# Tuning a nanobody against quinol monooxygenase YgiN

The target, quinol monooxygenase YgiN from Gammaproteobacteria: MFIAVYEFEIKAGTEAAFRAAWLDVTKAIYQFCGSYGSRLHCSENPLIFVGYAQWPDRAQWERDHQLTDPVYLTARQKMRDCLVQSRTVYTLDVCDDYLQSVHS

The starting nanobody, numbered sequentially along its chain: QVQLQESGGGLVQAGGSLRLSCAASERPVSDYTMGWYRQAPGKEREFVATIKKSGGTDYADSVKGRFTISRDNAKNTVYLQMNSLKPEDTAVYYCAASDRPEPYFVDYWGQGTQVTVSS

Folding the sequences together gives this model.
């Protein structure tokens, strides 16, 4: 299983818009691109967010899926408008996995 | 790791044209989504244009119809053709590369080249 870790730096005052747009983007990626899903994390800096994404392999992650879905295209633009920068911090292969589900 | 060096900036009168170049080394530009960003004094860095691995392009609304991004894989170089320049286009222009196809990811930055548009 392939893991990508992203850092997002956002413009001041755009947190709600960024998080909403990110969610719409990741749902489309999951639905159409073969992602295993992702998680967005708040950090100690309120303008920095960290994304964690799971994929079958690097090739599926790197592929230009050329999405034309209108919700995705709109959300992509909204997300871009909130960003100062985004980058891939790590690309990883899972060696061992002991993550457990947390349910209430 | 890809390394990026911009060139072609300078002083130009409003209505003029410039072509920026971004020479890449260590890795081919065809491995990345390539783009241009700019930063005016006192402002945050903003997206200008992107070209995907597939060749698809996208532009900021403020530059559509005036700017064209292109790529020459044989020269390992990305270009930004800037026409009908306006004083508000004055900024440092940065070449950018990303492993991701999305235009807002930047994993590698160039050092920037100054563009100044006089009225």
């Amino acid at each position: 299983m392939f893991i990508a870790v992203y850092e997002f730096e956002i413009k001041a005052g755009t947190e709600a818009a960024f998080r909403a747009a990110w969610l719409d983007v990741t749902k489309a990626i999951y639905q159409f691109c073969g992602s295993y899903g992702s998680r967005l994390h708040c950090s100690e800096n309120p303008l920095i967010f960290v994304g964690y994404a799971q994929w079958p392999d690097r090739a599926q992650w790197e592929r230009d899926h050329q999405l034309t879905d209108p919700v995705y295209l709109t959300a992509r633009q909204k997300m871009r408008d909130c960003l100062v920068q985004s980058r891939t911090v790590y690309t990883l292969d899972v060696c061992d996995d002991y993550l457990q589900s947390v349910h209430s | 790791q890809v390394q990026l060096q911009e060139s072609g900036g300078g002083l130009v009168q409003a209505g003029g044209s410039l072509r920026l170049s971004c020479a890449a080394s260590e890795r081919p530009v065809s491995d990345y989504t390539m783009g241009w960003y700019r930063q005016a004094p006192g402002k945050e860095r903003e997206f200008v244009a992107t070209i995907k691995k597939s060749g698809g392009t996208d532009y900021a609304d403020s530059v559509k119809g005036r700017f064209t991004i292109s790529r020459d894989n044989a020269k390992n170089t990305v270009y930004l053709q800037m026409n009908s320049l306006k004083p508000e286009d004055t900024a440092v222009y940065y070449c950018a590369a990303s492993d991701r196809p999305e235009p807002y990811f930047v994993d590698y930055w160039g050092q920037g080249t100054q563009v100044t548009v006089s009225s």

Every structure and outcome here is computed, so each verdict rests on a prediction and not on a measurement.

## CDR2 and the target helix

Problem: What happens in trial 1 on changing the nanobody's aspartate 58 to arginine?

Solution: The mutation is expected to hurt, so the start remains the working design. Asp58 forms a salt bridge with Arg80 on a target helix. Arginine would probably turn that attraction into repulsion, though the variant has no reliable pose to confirm this.

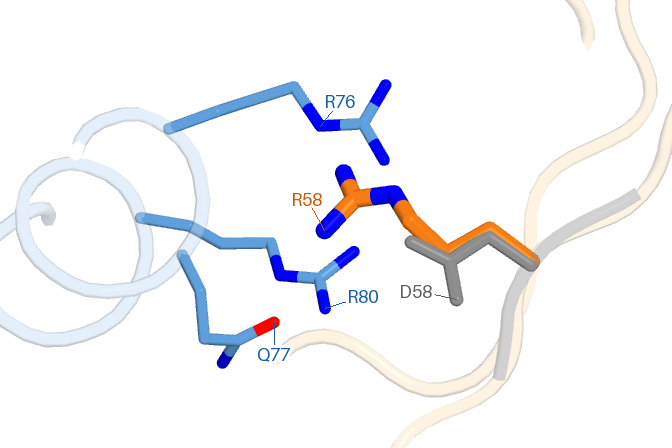
Aspartate 58 to arginine, overlaid on the earlier pose, with the old side chain gray, the new one orange and target Arg76, Gln77 and Arg80 blue. Throughout, dashed lines are the polar contacts of just the one model drawn; the text counts only contacts that most of the models share.

Problem: How does trial 2 fare with aspartate 58 to asparagine and valine 106 to alanine?

Solution: It underperforms in silico and is dropped. Asparagine lacks the charge that pairs with target Arg80, and alanine may give less support to the backbone hydrogen bond between binder Val106 and target Ser86. The new pose is uncertain, and either mutation could be responsible.

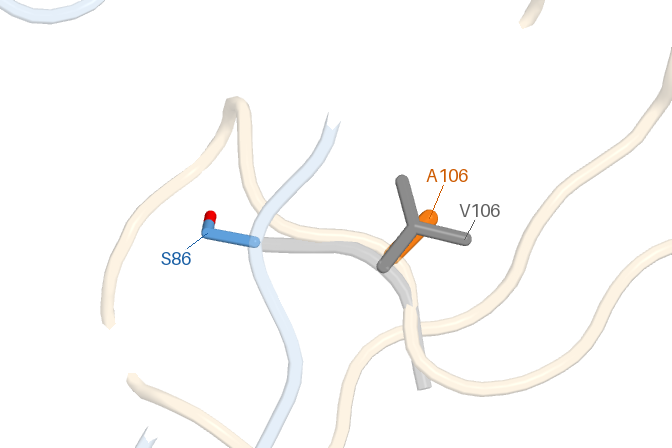
Valine 106 to alanine, overlaid on the earlier pose beside target Ser86.

## CDR3 across the helices and strands

Problem: What comes of lysine 53 to histidine with tyrosine 104 to aspartate in trial 3?

Solution: The pair is computed to be unfavorable and is set aside. Binder Lys53 only grazes target Glu62, whereas Tyr104 rests against target Arg76, Met79, Arg80 and Leu83. A small acid seems ill suited to that partly greasy surface, but neither mutation is isolated and the variant cannot be placed reliably.

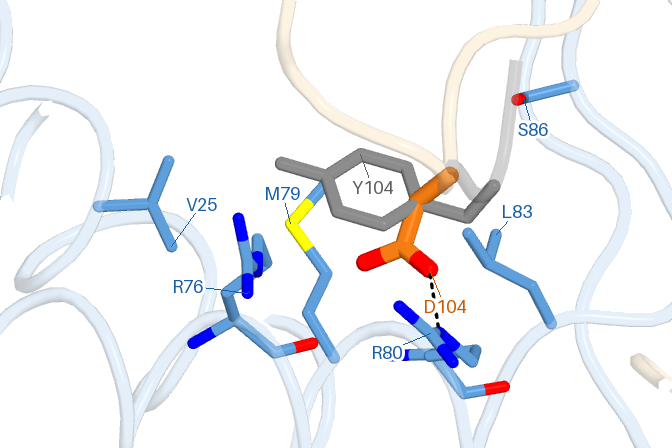
Tyrosine 104 to aspartate among target Arg76, Met79, Arg80 and Leu83.

Problem: Trial 4 changes proline 101 to asparagine and valine 106 to glutamine. What follows?

Solution: Together they are predicted to weaken binding, and neither is kept. Binder Pro101 lies against target Asp64, and Val106 pairs its backbone with target Ser86. Either mutation could alter the loop's shape, but no dependable structure shows how.

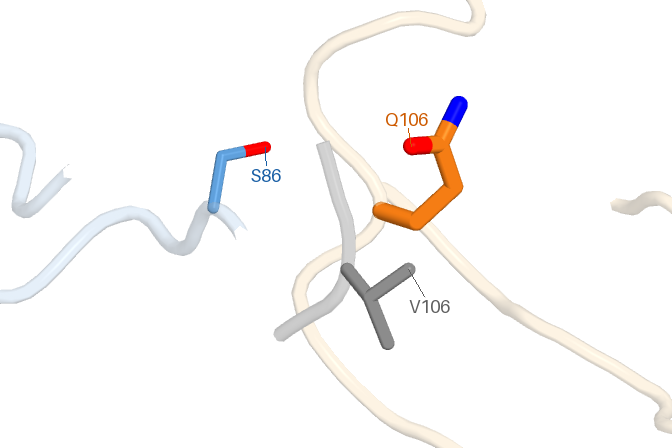
Valine 106 to glutamine next to target Ser86.

Problem: What about arginine 100 to leucine and aspartate 107 to leucine in trial 5?

Solution: These are expected to hurt, so the working design stands. Binder Arg100 leans on target Trp61 and hydrogen-bonds to its backbone, while Asp107 hydrogen-bonds to target Thr88. Leucine side chains cannot make such bonds, a plausible cost, although the new contacts are unknown.

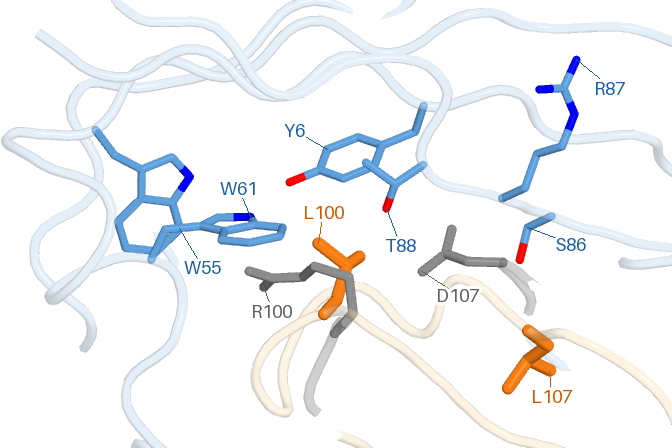
Arginine 100 to leucine and aspartate 107 to leucine near target Trp61 and Thr88.

Problem: How do glutamate 102 to tyrosine and tyrosine 104 to tryptophan perform in trial 6?

Solution: The combination is predicted to be damaging and is discarded. Binder Glu102 barely reaches target Ile29 and Tyr72, while Tyr104 already nestles against target Met79 and Leu83. The larger side chains may crowd the site, but the pose is too uncertain to tell.

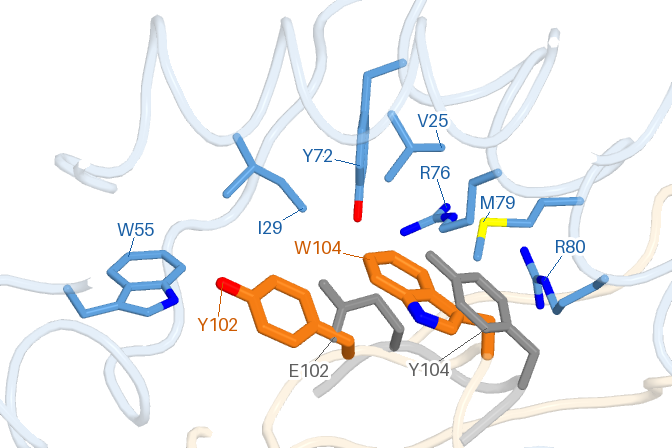
Glutamate 102 to tyrosine and tyrosine 104 to tryptophan near target Ile29, Tyr72, Arg76 and Met79.

Problem: What is the effect of arginine 100 to glycine with tyrosine 104 to phenylalanine in trial 7?

Solution: The variant underperforms in silico and goes no further. Glycine removes the side chain that meets target Trp61, while phenylalanine keeps a ring for target Met79 and Leu83 but lacks the hydroxyl. No trustworthy pose emerges, and the two effects cannot be separated here.

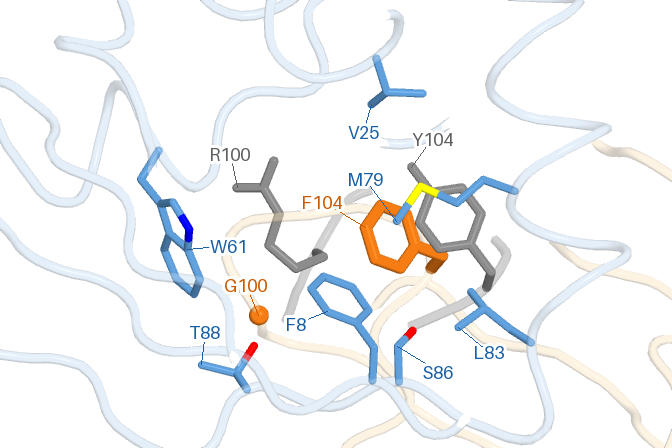
Arginine 100 to glycine and tyrosine 104 to phenylalanine, overlaid on the earlier pose near target Trp61, Met79 and Leu83.

Problem: Trial 8 takes glutamate 102 to phenylalanine and proline 103 to glutamate. How does it compare?

Solution: The pair is predicted to be tolerated, with no clear gain, and is not adopted. Phe102 settles against target Ile29, Trp55 and His65, and Glu103 adds a salt bridge to target Arg76, which proline only touched. Other contacts shift, and binder Arg100 loses its hydrogen bond to target Trp61, so gains and losses may cancel.

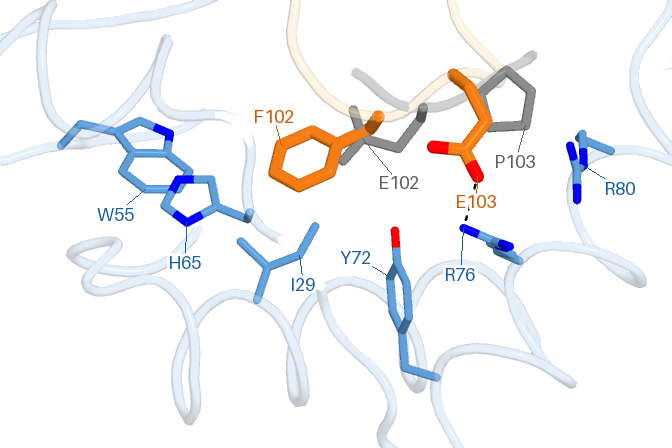
Glutamate 102 to phenylalanine and proline 103 to glutamate with target Ile29, Trp55, His65 and Arg76.

Problem: What does arginine 100 to glycine do alone, in trial 9?

Solution: It is predicted to weaken binding, so Arg100 stays. The pose is unresolved, but lost contact with target Trp61 or a floppier loop are likely causes. This mutation could account for trial 7, leaving the effect of binder Phe104 open.

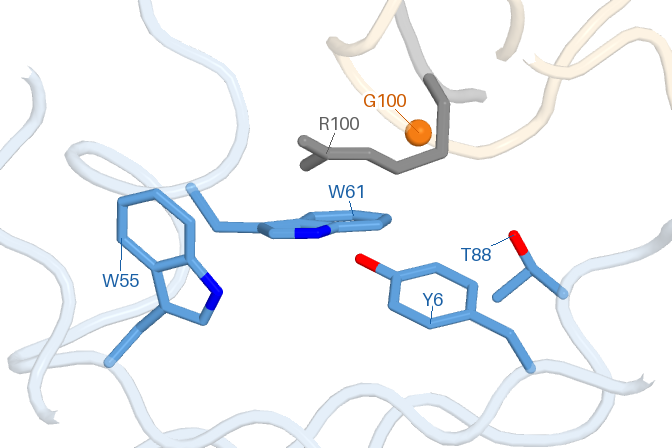
Arginine 100 to glycine beside target Tyr6, Trp55, Trp61 and Thr88.

## CDR2 and the target loop around Asp64

Problem: What results from lysine 52 to serine in trial 10?

Solution: It outperforms in silico by a wide margin and becomes the working design. Lys52 makes a salt bridge with target Asp64 but sits near the positive target Arg76. Serine hydrogen-bonds to Asp64 and presumably relieves that repulsion. Its small size may also let the loop settle, as binder Lys53 and Ser54 gain hydrogen bonds to target Glu62 and Asp64, although binder Tyr104 loses its backbone bond to target Ser86.

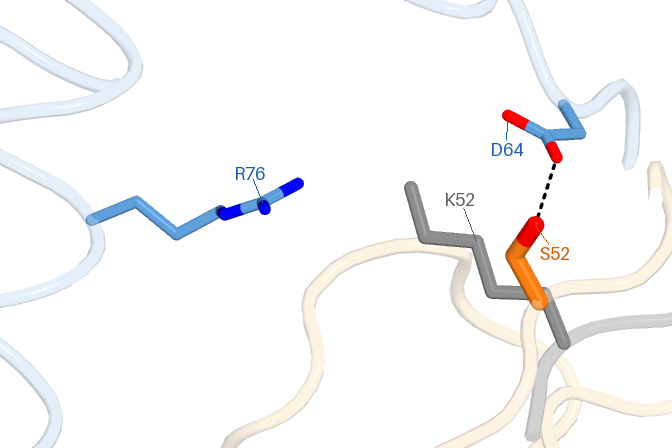
Lysine 52 to serine with target Asp64 and Arg76.

## CDR3 along the target strands

Problem: How does phenylalanine 105 to tyrosine fare in trial 11?

Solution: It is computed to be strongly unfavorable and is not kept. Both rings lie against target Tyr6, Phe8, Ser86 and Arg87, so the contacts do not explain the cost of the added hydroxyl.

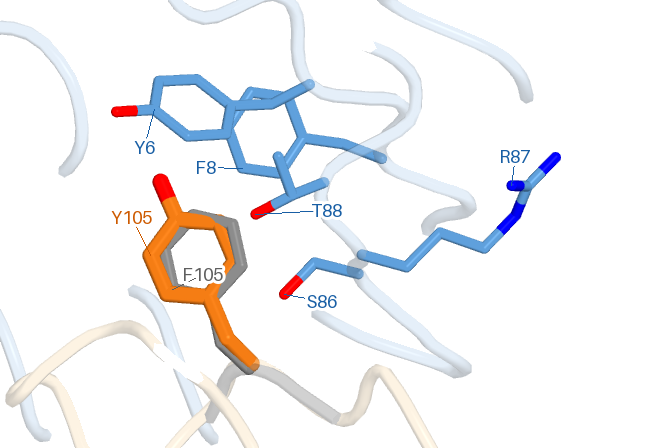
Phenylalanine 105 to tyrosine against target Tyr6, Phe8, Ser86 and Arg87.

Problem: What happens with serine 52 to glycine and phenylalanine 105 to valine in trial 12?

Solution: They are expected to hurt badly, and the working design is unchanged. Glycine lacks the hydroxyl that bonds to target Asp64, and valine offers far less surface to target Tyr6 and Phe8. Either loss may matter, and the variant has no credible pose.

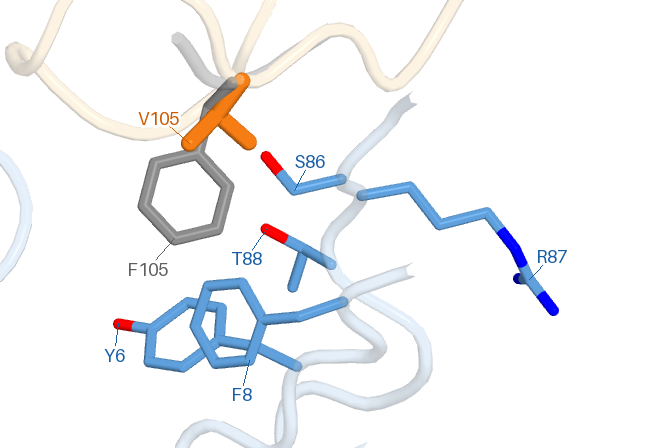
Phenylalanine 105 to valine near target Tyr6, Phe8, Ser86 and Arg87.

Problem: What does trial 13 show for valine 106 to aspartate?

Solution: The mutation is predicted to be very damaging, so valine stays. Its hydrogen bond to target Ser86 uses only backbone atoms, but valine favors an extended strand and aspartate does not. The pairing may therefore suffer, though no reliable structure confirms it.

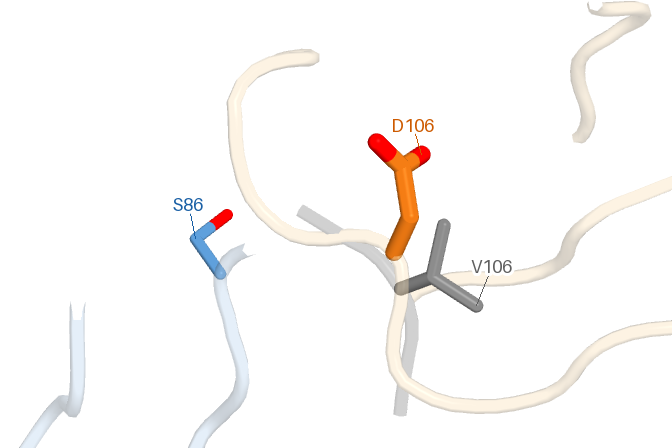
Valine 106 to aspartate beside target Ser86.

Problem: Trial 14 combines proline 103 to aspartate with phenylalanine 105 to tyrosine. What is the result?

Solution: The pair is computed to be roughly neutral and is not carried forward. Where proline rests on target Arg76, Asp103 forms salt bridges with target Arg76 and Arg80. Tyr105 keeps the same neighbors, and binder Glu102 gains a hydrogen bond to target Tyr72. Compared with trial 11, Asp103 appears to offset the cost of Tyr105.

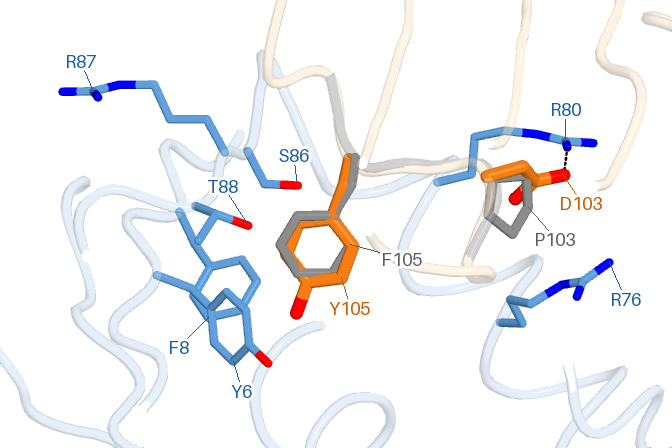
Proline 103 to aspartate and phenylalanine 105 to tyrosine with target Tyr6, Phe8, Arg76 and Arg80.

## CDR3 around target Trp61 and Asp64

Problem: What comes of aspartate 99 to arginine in trial 15?

Solution: It is predicted to make little difference, and the working design stands. Both side chains touch target Trp61. Aspartate sits near the negative target Glu62 and arginine near the positive target Arg58, so one repulsion may simply replace another. Elsewhere, hydrogen bonds to target Tyr72 and Ser86 appear while one to Thr88 is lost.

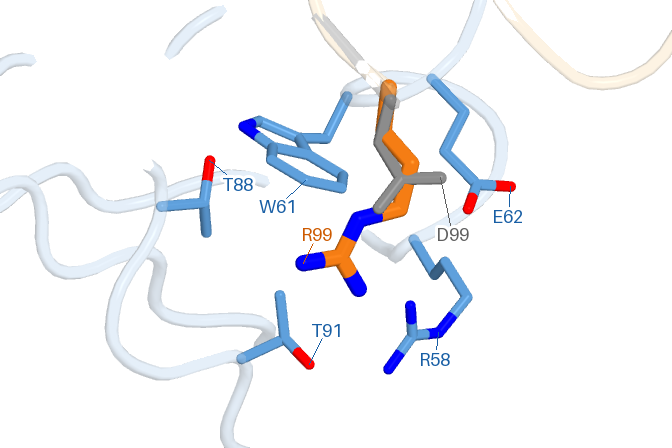
Aspartate 99 to arginine among target Arg58, Trp61, Glu62 and Thr88.

Problem: How do aspartate 99 to arginine and proline 103 to aspartate work together in trial 16?

Solution: They are predicted to strengthen binding, and both enter the working design. Arg99 now reaches target Thr88 as well as Trp61, while Asp103 trades proline's contact with target Arg76 for a salt bridge to Arg80. Binder Arg100 and Glu102 also engage target Trp55 and Tyr72, respectively. Since Arg99 alone is neutral, adding Asp103 makes the difference, though it may depend on that partner.

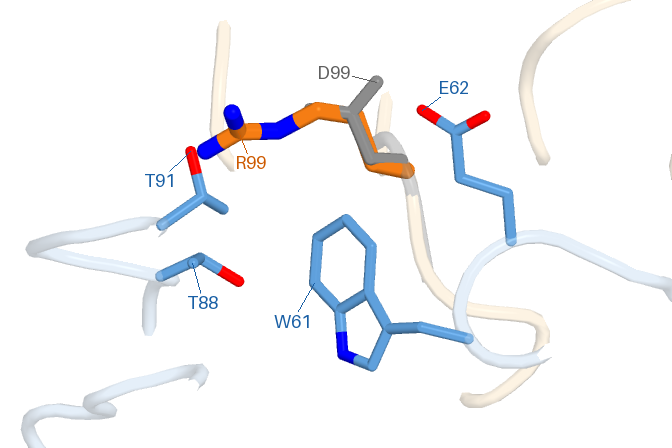
Aspartate 99 to arginine near target Trp61, Glu62, Thr88 and Thr91.

Problem: What follows from proline 101 to asparagine and phenylalanine 105 to tyrosine in trial 17?

Solution: The pair is predicted to be advantageous and is kept. Pro101 by now only brushes the target, whereas Asn101 hydrogen-bonds to the backbone of target Arg63 and rests against Asp64. Tyr105 meets the same residues as phenylalanine. The new bond is a plausible source of the gain, but neither mutation is tested alone in this background.

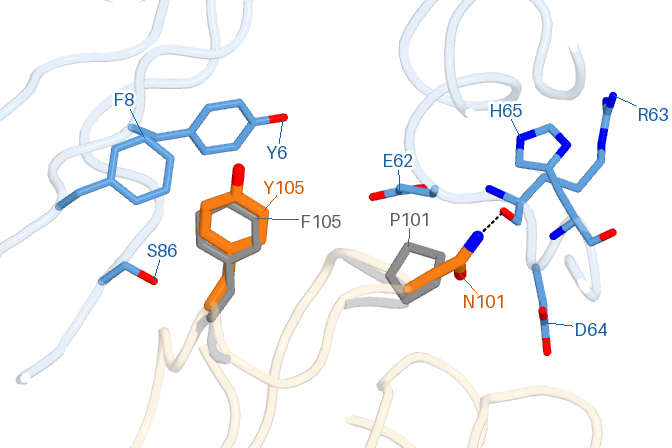
Proline 101 to asparagine and phenylalanine 105 to tyrosine with target Tyr6, Phe8, Arg63 and Asp64.

## The whole interface

The best design carries Ser52, Arg99, Asn101, Asp103 and Tyr105. It far outperforms the start in silico, and its interface is predicted with confidence.

Its sequence: QVQLQESGGGLVQAGGSLRLSCAASERPVSDYTMGWYRQAPGKEREFVATISKSGGTDYADSVKGRFTISRDNAKNTVYLQMNSLKPEDTAVYYCAASRRNEDYYVDYWGQGTQVTVSS

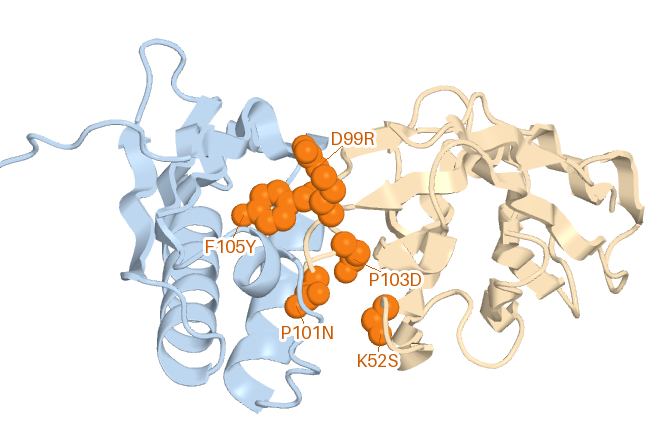
The final complex, with the target pale blue, the nanobody pale orange and side chains that differ from the start as orange spheres.

The predictions favor a binder that meets the target's Asp64 loop with compact, neutral hydrogen-bonding side chains: serine at 52 most clearly, and perhaps asparagine at 101. Facing target Arg76 and Arg80, they favor aspartate at 58 and, alongside binder Arg99, at 103. Positive charges at binder positions 52 and 58 are best avoided.

CDR3 carries most of the remaining modelled interface. It is best served by Arg100 against target Trp61, Tyr104 against target Met79 and Leu83, Val106 paired with target Ser86, and Asp107 bonded to target Thr88, although positions 104 and 107 are tested only in combinations. Glycine at 100 and aspartate at 106 are each expected to hurt. Position 105 appears to suit an aromatic ring against target Tyr6 and Phe8, but the choice depends on context: tyrosine is predicted to be costly alone and is accommodated only in variants that also carry Asp103.